A tyrosine, set on a helix between acidic and basic neighbours, marked the site on this target, a GGDEF domain-containing protein from Pseudomonadota. Nearby lay a patch of phenylalanines, leucines and a methionine. The starting binder was a helical miniprotein of 92 residues.

Target sequence: MPNRALFFDRFQQVIAQSLRNKKKTALLFIDLDGFKRVNDTLGHDAGDSVLKAVANRLTSLVRKSDTVARLGGDEFVLLLREVELVQDVLNMAQKIIDTLGKKVQLESGEAPKIGASIGISICPDNGVNLDELLMAADQAMYQSKERGKNTFTLAAVIEK

Starting binder: SLSEGERERILAILEALLREIEAFRERNPSPDALLAYMAVHRLYRAVKGRAASEEKAERGAERARELRAEEGDPELKEILAAAEEVYRLIRQ

The two are predicted to dock like this:
Amino acid sequence: MPNRALFFDRFQQVIAQSLRNKKKTALLFIDLDGFKRVNDTLGHDAGDSVLKAVANRLTSLVRKSDTVARLGGDEFVLLLREVELVQDVLNMAQKIIDTLGKKVQLESGEAPKIGASIGISICPDNGVNLDELLMAADQAMYQSKERGKNTFTLAAVIEK
Amino acid sequence: SLSEGERERILAILEALLREIEAFRERNPSPDALLAYMAVHRLYRAVKGRAASEEKAERGAERARELRAEEGDPELKEILAAAEEVYRLIRQ
Repeated sequence: MPNRALFFDRFQQVIAQSLRNKKKTALLFIDLDGFKRVNDTLGHDAGDSVLKAVANRLTSLVRKSDTVARLGGDEFVLLLREVELVQDVLNMAQKIIDTLGKKVQLESGEAPKIGASIGISICPDNGVNLDELLMAADQAMYQSKERGKNTFTLAAVIEK
Repeated sequence: SLSEGERERILAILEALLREIEAFRERNPSPDALLAYMAVHRLYRAVKGRAASEEKAERGAERARELRAEEGDPELKEILAAAEEVYRLIRQ
């Protein structure tokens, strides 16, 4: 899984490609629900194991051409290239929630559960530069938290 | 919960920090500077919103702390430290 710097470089490249080939790109901003409780209840080693499990699950759900990265803490991003239908992105978001909601089997024998709150932005619908897309997905992710967590929100189209 | 006067003072501080990060980004564009802006913006929205949002504020402060630990630029580190201090005020 690429580090933060590599993710932003890829994001810029993918945006440029989307504008050239007229295919959409989706950015999914993912925040883990209940992760602090795992750390507080089971310790930071358990939290690290949960983060590794999340990273593995996300990587398994996407194509090799897509990108998964961790931005820090319990926040992950997915970059989905060459999106034909926005509905496919929404289906992927639900699949992520379902998959991440499965228990995480720890070496200790414990099996904590977490949820995921997801914000989705679409190039070019929500913007054509990295700043716009990232901020839109972040705002949509917090709308998911306000809607009861463990769900996704598609960012509103920006009118110009 | 914050008093109205405390809330107004905290919002003014956060607005100043957002302006400082914007000025920093104009001189030093980087992904980390954008993430710093987002962290402070989360704090701002948490205080500006209608309901107290301790989780949003905590998330913003946690991100600021993580970014500051990795940041090499002293100006950005100072801005992130100020954001963490503002979070302590929100918590009281």

All structures and all effects of editing were computed predictions, not measurements.

Round 1 changed binder Leu34 to Tyr, Met38 to Val, Lys56 to Arg and Ala61 to Gly. Under these edits, predicted affinity held steady. Tyr34 added contacts with target Phe8 and Leu130, while the shorter Val38 lost target Phe29 and Leu134, and Arg56 lacked the lysine's salt bridge to target Glu146. Gains and losses may have cancelled, and the starting design was kept.

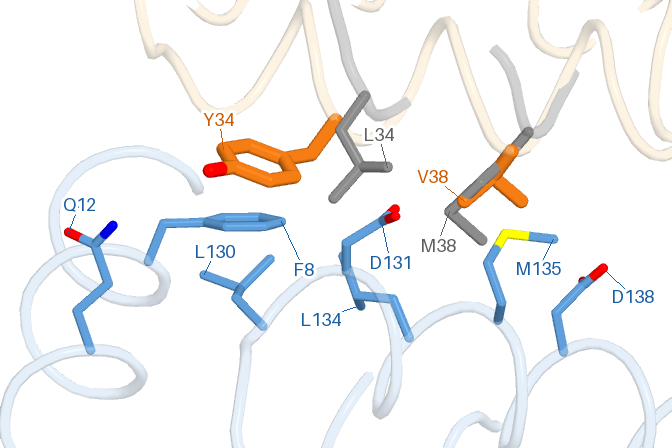
Leu34 to Tyr and Met38 to Val near target Phe8, Leu134 and Met135, with old side chains gray, new ones orange and target residues blue. These views use one predicted model apiece and draw its polar contacts as dashes; some don't hold up in repeat predictions, and the text doesn't count them.

Round 2 changed Glu22 to Leu, Tyr37 to Val, Arg45 to Asn and Lys56 to Gln. With these edits, affinity was expected to increase greatly. Arg45 had only grazed target Gln139, whereas Asn45 hydrogen-bonded to it. Gln56 stayed against target Tyr142 without the bridge to Glu146, Val37 still met target Met135, and Leu22 made no steady contact. Neutral amides may suit this polar stretch of helix, although no edit could be credited alone. All four were carried forward.

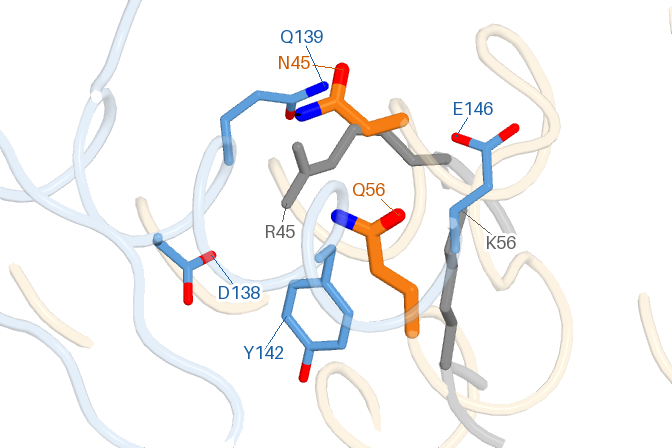
Lys56 to Gln and Arg45 to Asn beside target Gln139, Tyr142 and Glu146.

Round 3 changed Leu35 to Ile, His41 to Trp, Asn45 to His and Leu67 to Gln, which appeared to compromise modelled binding severely. His45 touched target Gln139 without the hydrogen bond, and Trp41 spread from target Met135 onto that same glutamine. Ile35 kept the leucine's partners, and Gln67 lost a faint contact with target Arg4. Disturbance around Gln139 was a plausible cause.

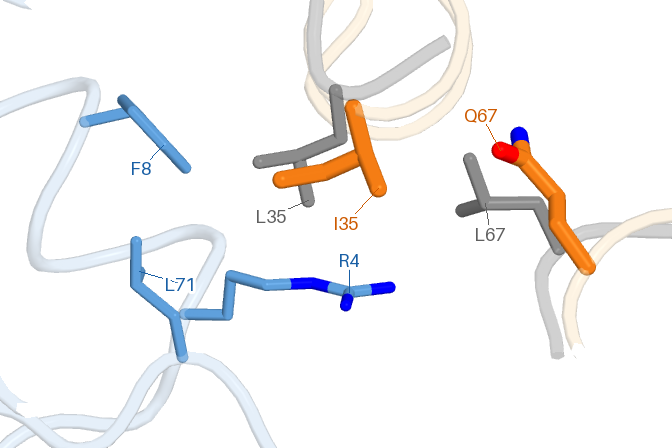
Leu35 to Ile and Leu67 to Gln near target Arg4, Phe8 and Leu71.

Round 4 changed Leu35 to Ala, Val37 to Leu, Ala51 to Lys and Glu66 to Ala. Relative to the best design so far, the set was predicted to be highly detrimental to binding. Ala35 lost target Phe8 and scarcely reached target Arg4, while Ala66 could not keep the salt bridge to that arginine. Together these losses may have outweighed the new contact between Leu37 and target Asp131.

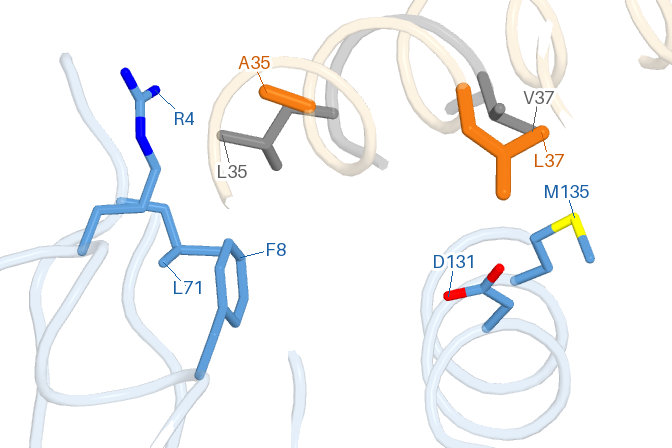
Leu35 to Ala and Val37 to Leu with target Arg4, Phe8, Asp131 and Met135.

Round 5 changed Pro31 to Val, Asp32 to Asn, Ala51 to His and Glu55 to Thr. The model indicated essentially unaltered binding. Asn32 replaced a salt bridge to target Arg4 with a hydrogen bond, and Thr55 gave up bridges to target Lys145 and Lys149. Such ion pairs may have been worth little, as is common where water competes for them.

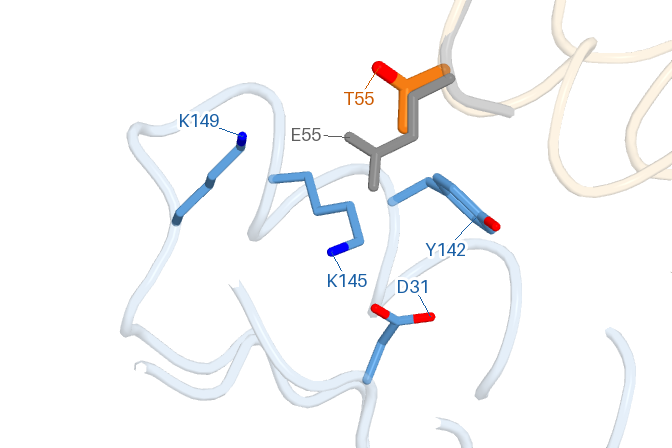
Glu55 to Thr near target Tyr142, Lys145 and Lys149.

Round 6 changed Met38 to Asn, Arg42 to Tyr, Ala51 to Met and Ala52 to Arg. Under these edits, predicted affinity went down sharply, and the binder could no longer be placed reliably. Arg42 had bridged target Glu75 and Asp138, and Met38 had rested on target Phe29 and Leu134. Either the lost charge or a polar amide facing nonpolar surface could have been responsible.

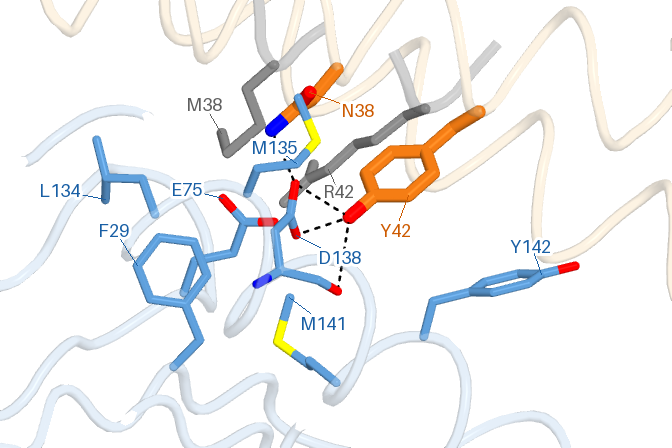
Arg42 to Tyr and Met38 to Asn with target Phe29, Glu75, Leu134 and Asp138.

Round 7 changed only Gln56 to Glu, and affinity was expected to decrease greatly. Both side chains lay against target Tyr142, but several contacts elsewhere slipped, including that of binder Leu34 with target Phe8. Since glutamine and glutamate are nearly the same shape, the likely fault was a negative charge near target Asp138 and Glu146.

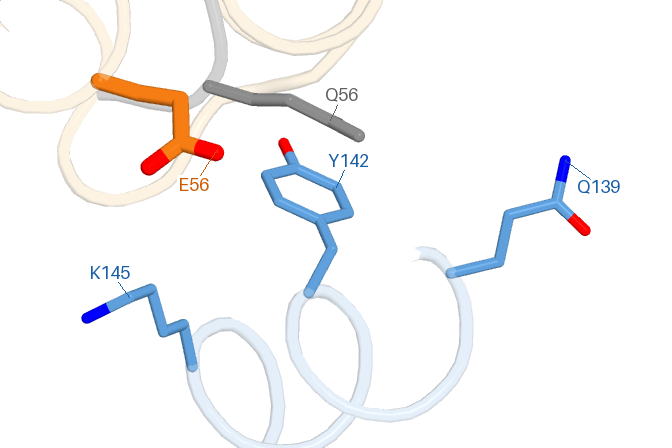
Gln56 to Glu beside target Gln139, Tyr142 and Lys145.

Round 8 changed Arg25 to Phe, Leu34 to Tyr, Arg42 to Tyr and Gln56 to Asn, which appeared to weaken computed binding drastically. No dependable arrangement of the complex emerged. The edits removed the arginines that had paired with target Asp131, Glu75 and Asp138, and the overlap with round 6 cast suspicion on the loss of Arg42.

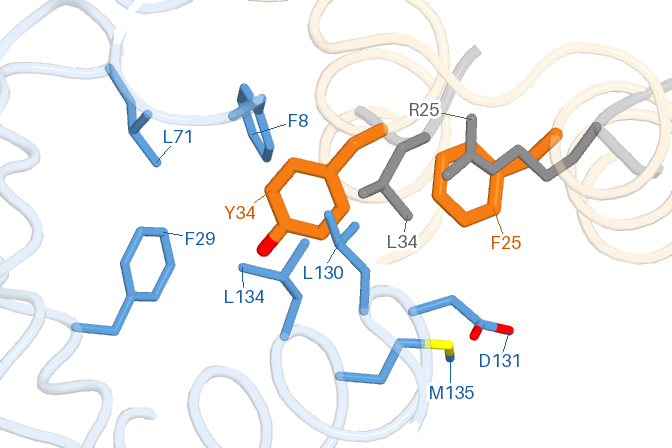
Leu34 to Tyr and Arg25 to Phe near target Phe8, Leu130 and Asp131.

Round 9 tested Met38 to Val alone, and it was predicted to be neutral for binding relative to the best design so far. Valine kept target Leu134 and Asp138 but lost Phe29 and Met135. A smaller nonpolar side chain apparently sufficed, though methionine was retained.

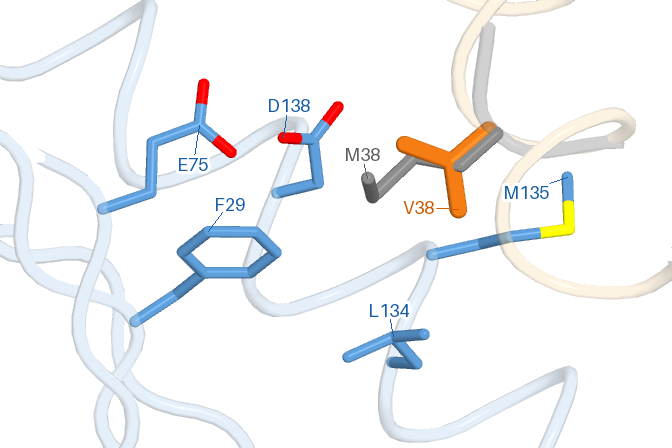
Met38 to Val among target Phe29, Leu134, Met135 and Asp138.

Round 10 changed Arg25 to Leu, for which the model indicated improved binding. A salt bridge to target Asp131 gave way to simple side-chain contact. Binder Leu22 now reached that aspartate too, and binder Pro31 gained target Arg4 and Ala5, although a few contacts elsewhere were lost. A compact leucine may have seated this end of the binder better than a flexible arginine. The edit was carried forward.

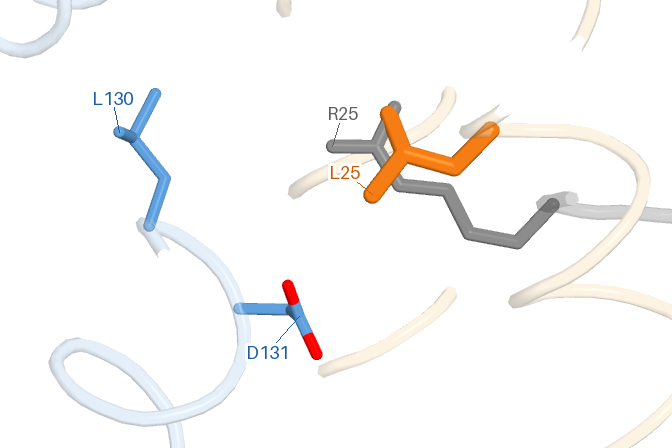
Arg25 to Leu beside target Leu130 and Asp131.

Round 11 changed Leu34 to Tyr. Under this edit, predicted affinity held level. The ring kept target Phe8, Leu130, Asp131 and Leu134 but lost Phe11, suggesting that the hydrophobic patch had room for an aromatic group without rewarding it.

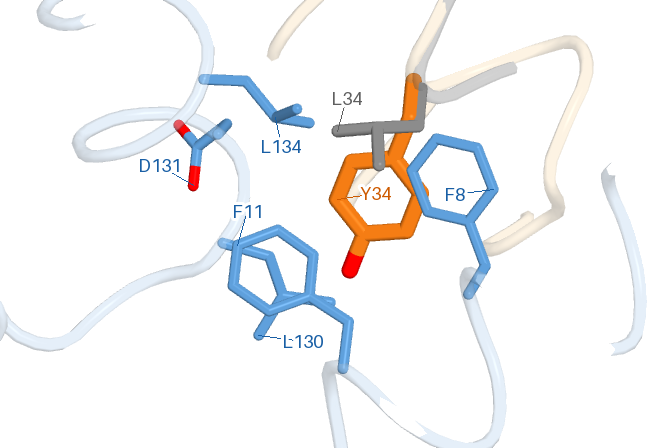
Leu34 to Tyr among target Phe8, Phe11, Leu130 and Leu134.

Round 12 changed Asp32 to Asn, and affinity was expected to stay put. By now the aspartate only brushed target Arg4, as did the asparagine, so the charge probably had little to contribute.

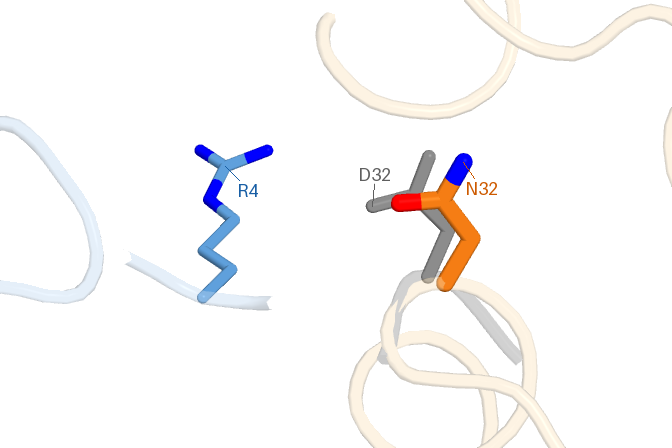
Asp32 to Asn near target Arg4.

Round 13 changed Leu34 to Phe, Arg42 to Glu, Glu66 to Leu and Glu70 to Asn, which appeared to damage modelled binding badly. The binder's position again became uncertain. Glu42 put an acid where arginine had paired with target Glu75 and Asp138, and Leu66 removed a salt-bridge partner of target Arg4. Repulsion at position 42 was a likely cause, though not an isolated one.

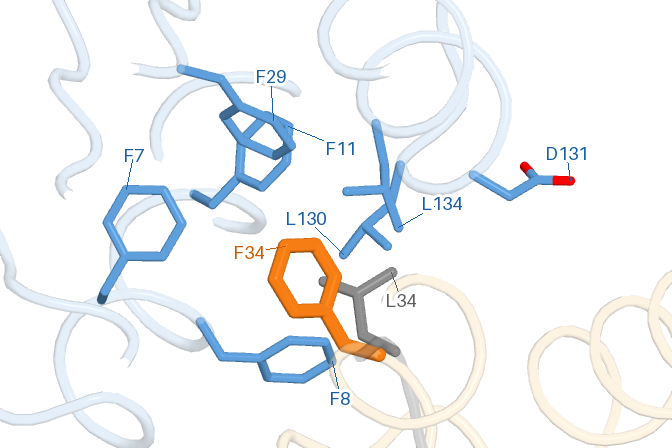
Leu34 to Phe with target Phe8, Phe11, Leu130 and Leu134.

Round 14 changed Ser53 to Asn, predicted to be neutral for binding against the best design so far. Serine had no steady contact, and asparagine merely skimmed target Tyr142 and Glu146, as befits a position on the rim.

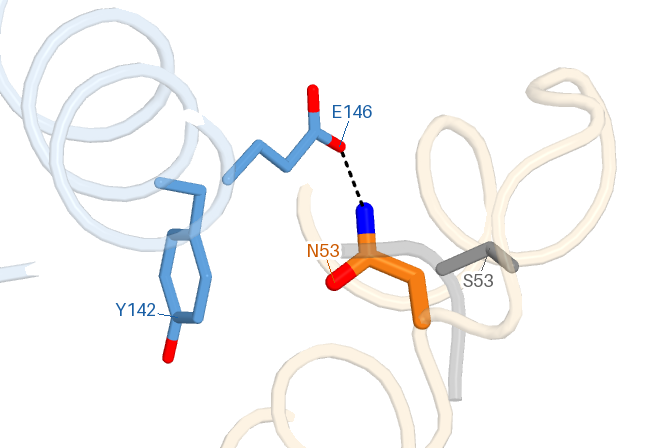
Ser53 to Asn near target Tyr142 and Glu146.

Round 15 changed His41 to Arg, and the model indicated greatly impaired binding. Both residues touched target Met135. Binder Leu22 lost target Asp131 and binder Leu34 lost target Phe11, but other contacts formed, so these shifts did not readily explain so large a drop. A long, charged side chain may fit poorly beside the methionine.

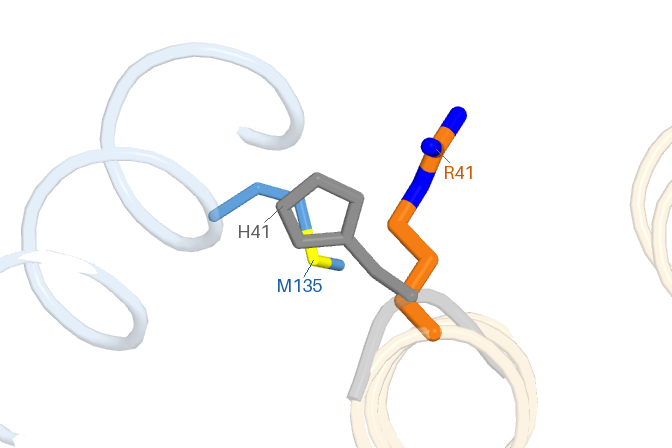
His41 to Arg beside target Met135.

Round 16 changed Arg59 to Gln. Under this edit, predicted affinity remained about the same. Salt bridges to target Asp31, Asp74 and Glu75 were exchanged for hydrogen bonds to target Asp31 and Tyr142. These, with relief from the like charge of target Lys145, may have compensated.

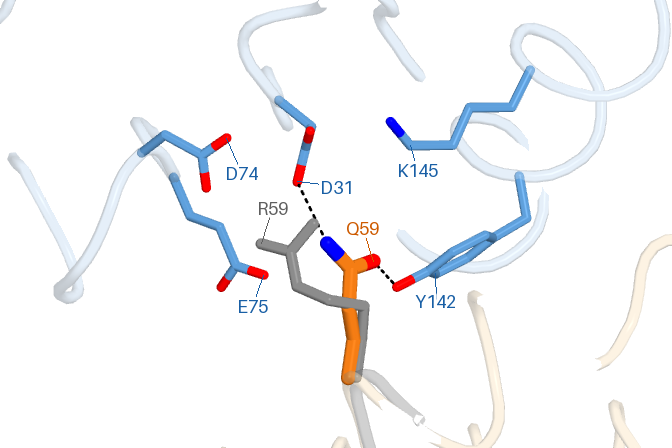
Arg59 to Gln among target Asp31, Asp74, Glu75, Tyr142 and Lys145.

Round 17 changed Glu55 to Asp, and affinity was expected to be essentially unchanged. The shorter acid lost its bridge to target Lys145 but also drew back from target Asp31, perhaps shedding an attraction and a repulsion together.

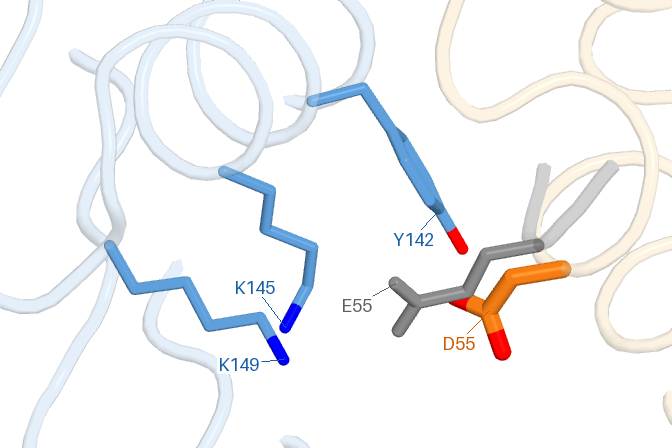
Glu55 to Asp near target Tyr142, Lys145 and Lys149.

The best design overall came from round 10 and was predicted to bind far better than the start. It carried Glu22 to Leu, Arg25 to Leu, Tyr37 to Val, Arg45 to Asn and Lys56 to Gln.

Final binder: SLSEGERERILAILEALLREILAFLERNPSPDALLAVMAVHRLYNAVKGRAASEEQAERGAERARELRAEEGDPELKEILAAAEEVYRLIRQ

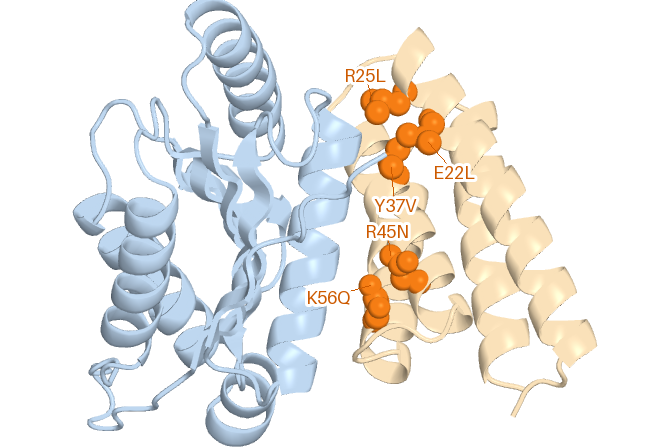
The final complex, with the target pale blue, the binder pale orange and side chains that differ from the start as orange spheres.

The predictions favored a binder whose second helix covered the target's hydrophobic patch, from Phe8 and Phe11 to Leu134 and Met135. Leu or Tyr served at binder position 34 and Met or Val at 38, while Leu outdid Arg at 25, opposite target Asp131. The favored designs also kept Arg42 against target Glu75 and Asp138, and offered neutral amides at 45 and 56 to target Gln139 and Tyr142. Salt bridges from binder positions 55 and 59 appeared dispensable.

The clearest things to avoid in the binder were Glu at 56 and Arg at 41, each heavily penalized alone. On the evidence of grouped edits only, the predictions also disfavored replacing Arg42, placing larger rings at 41 and 45, and stripping Leu35 and Glu66 away from target Arg4.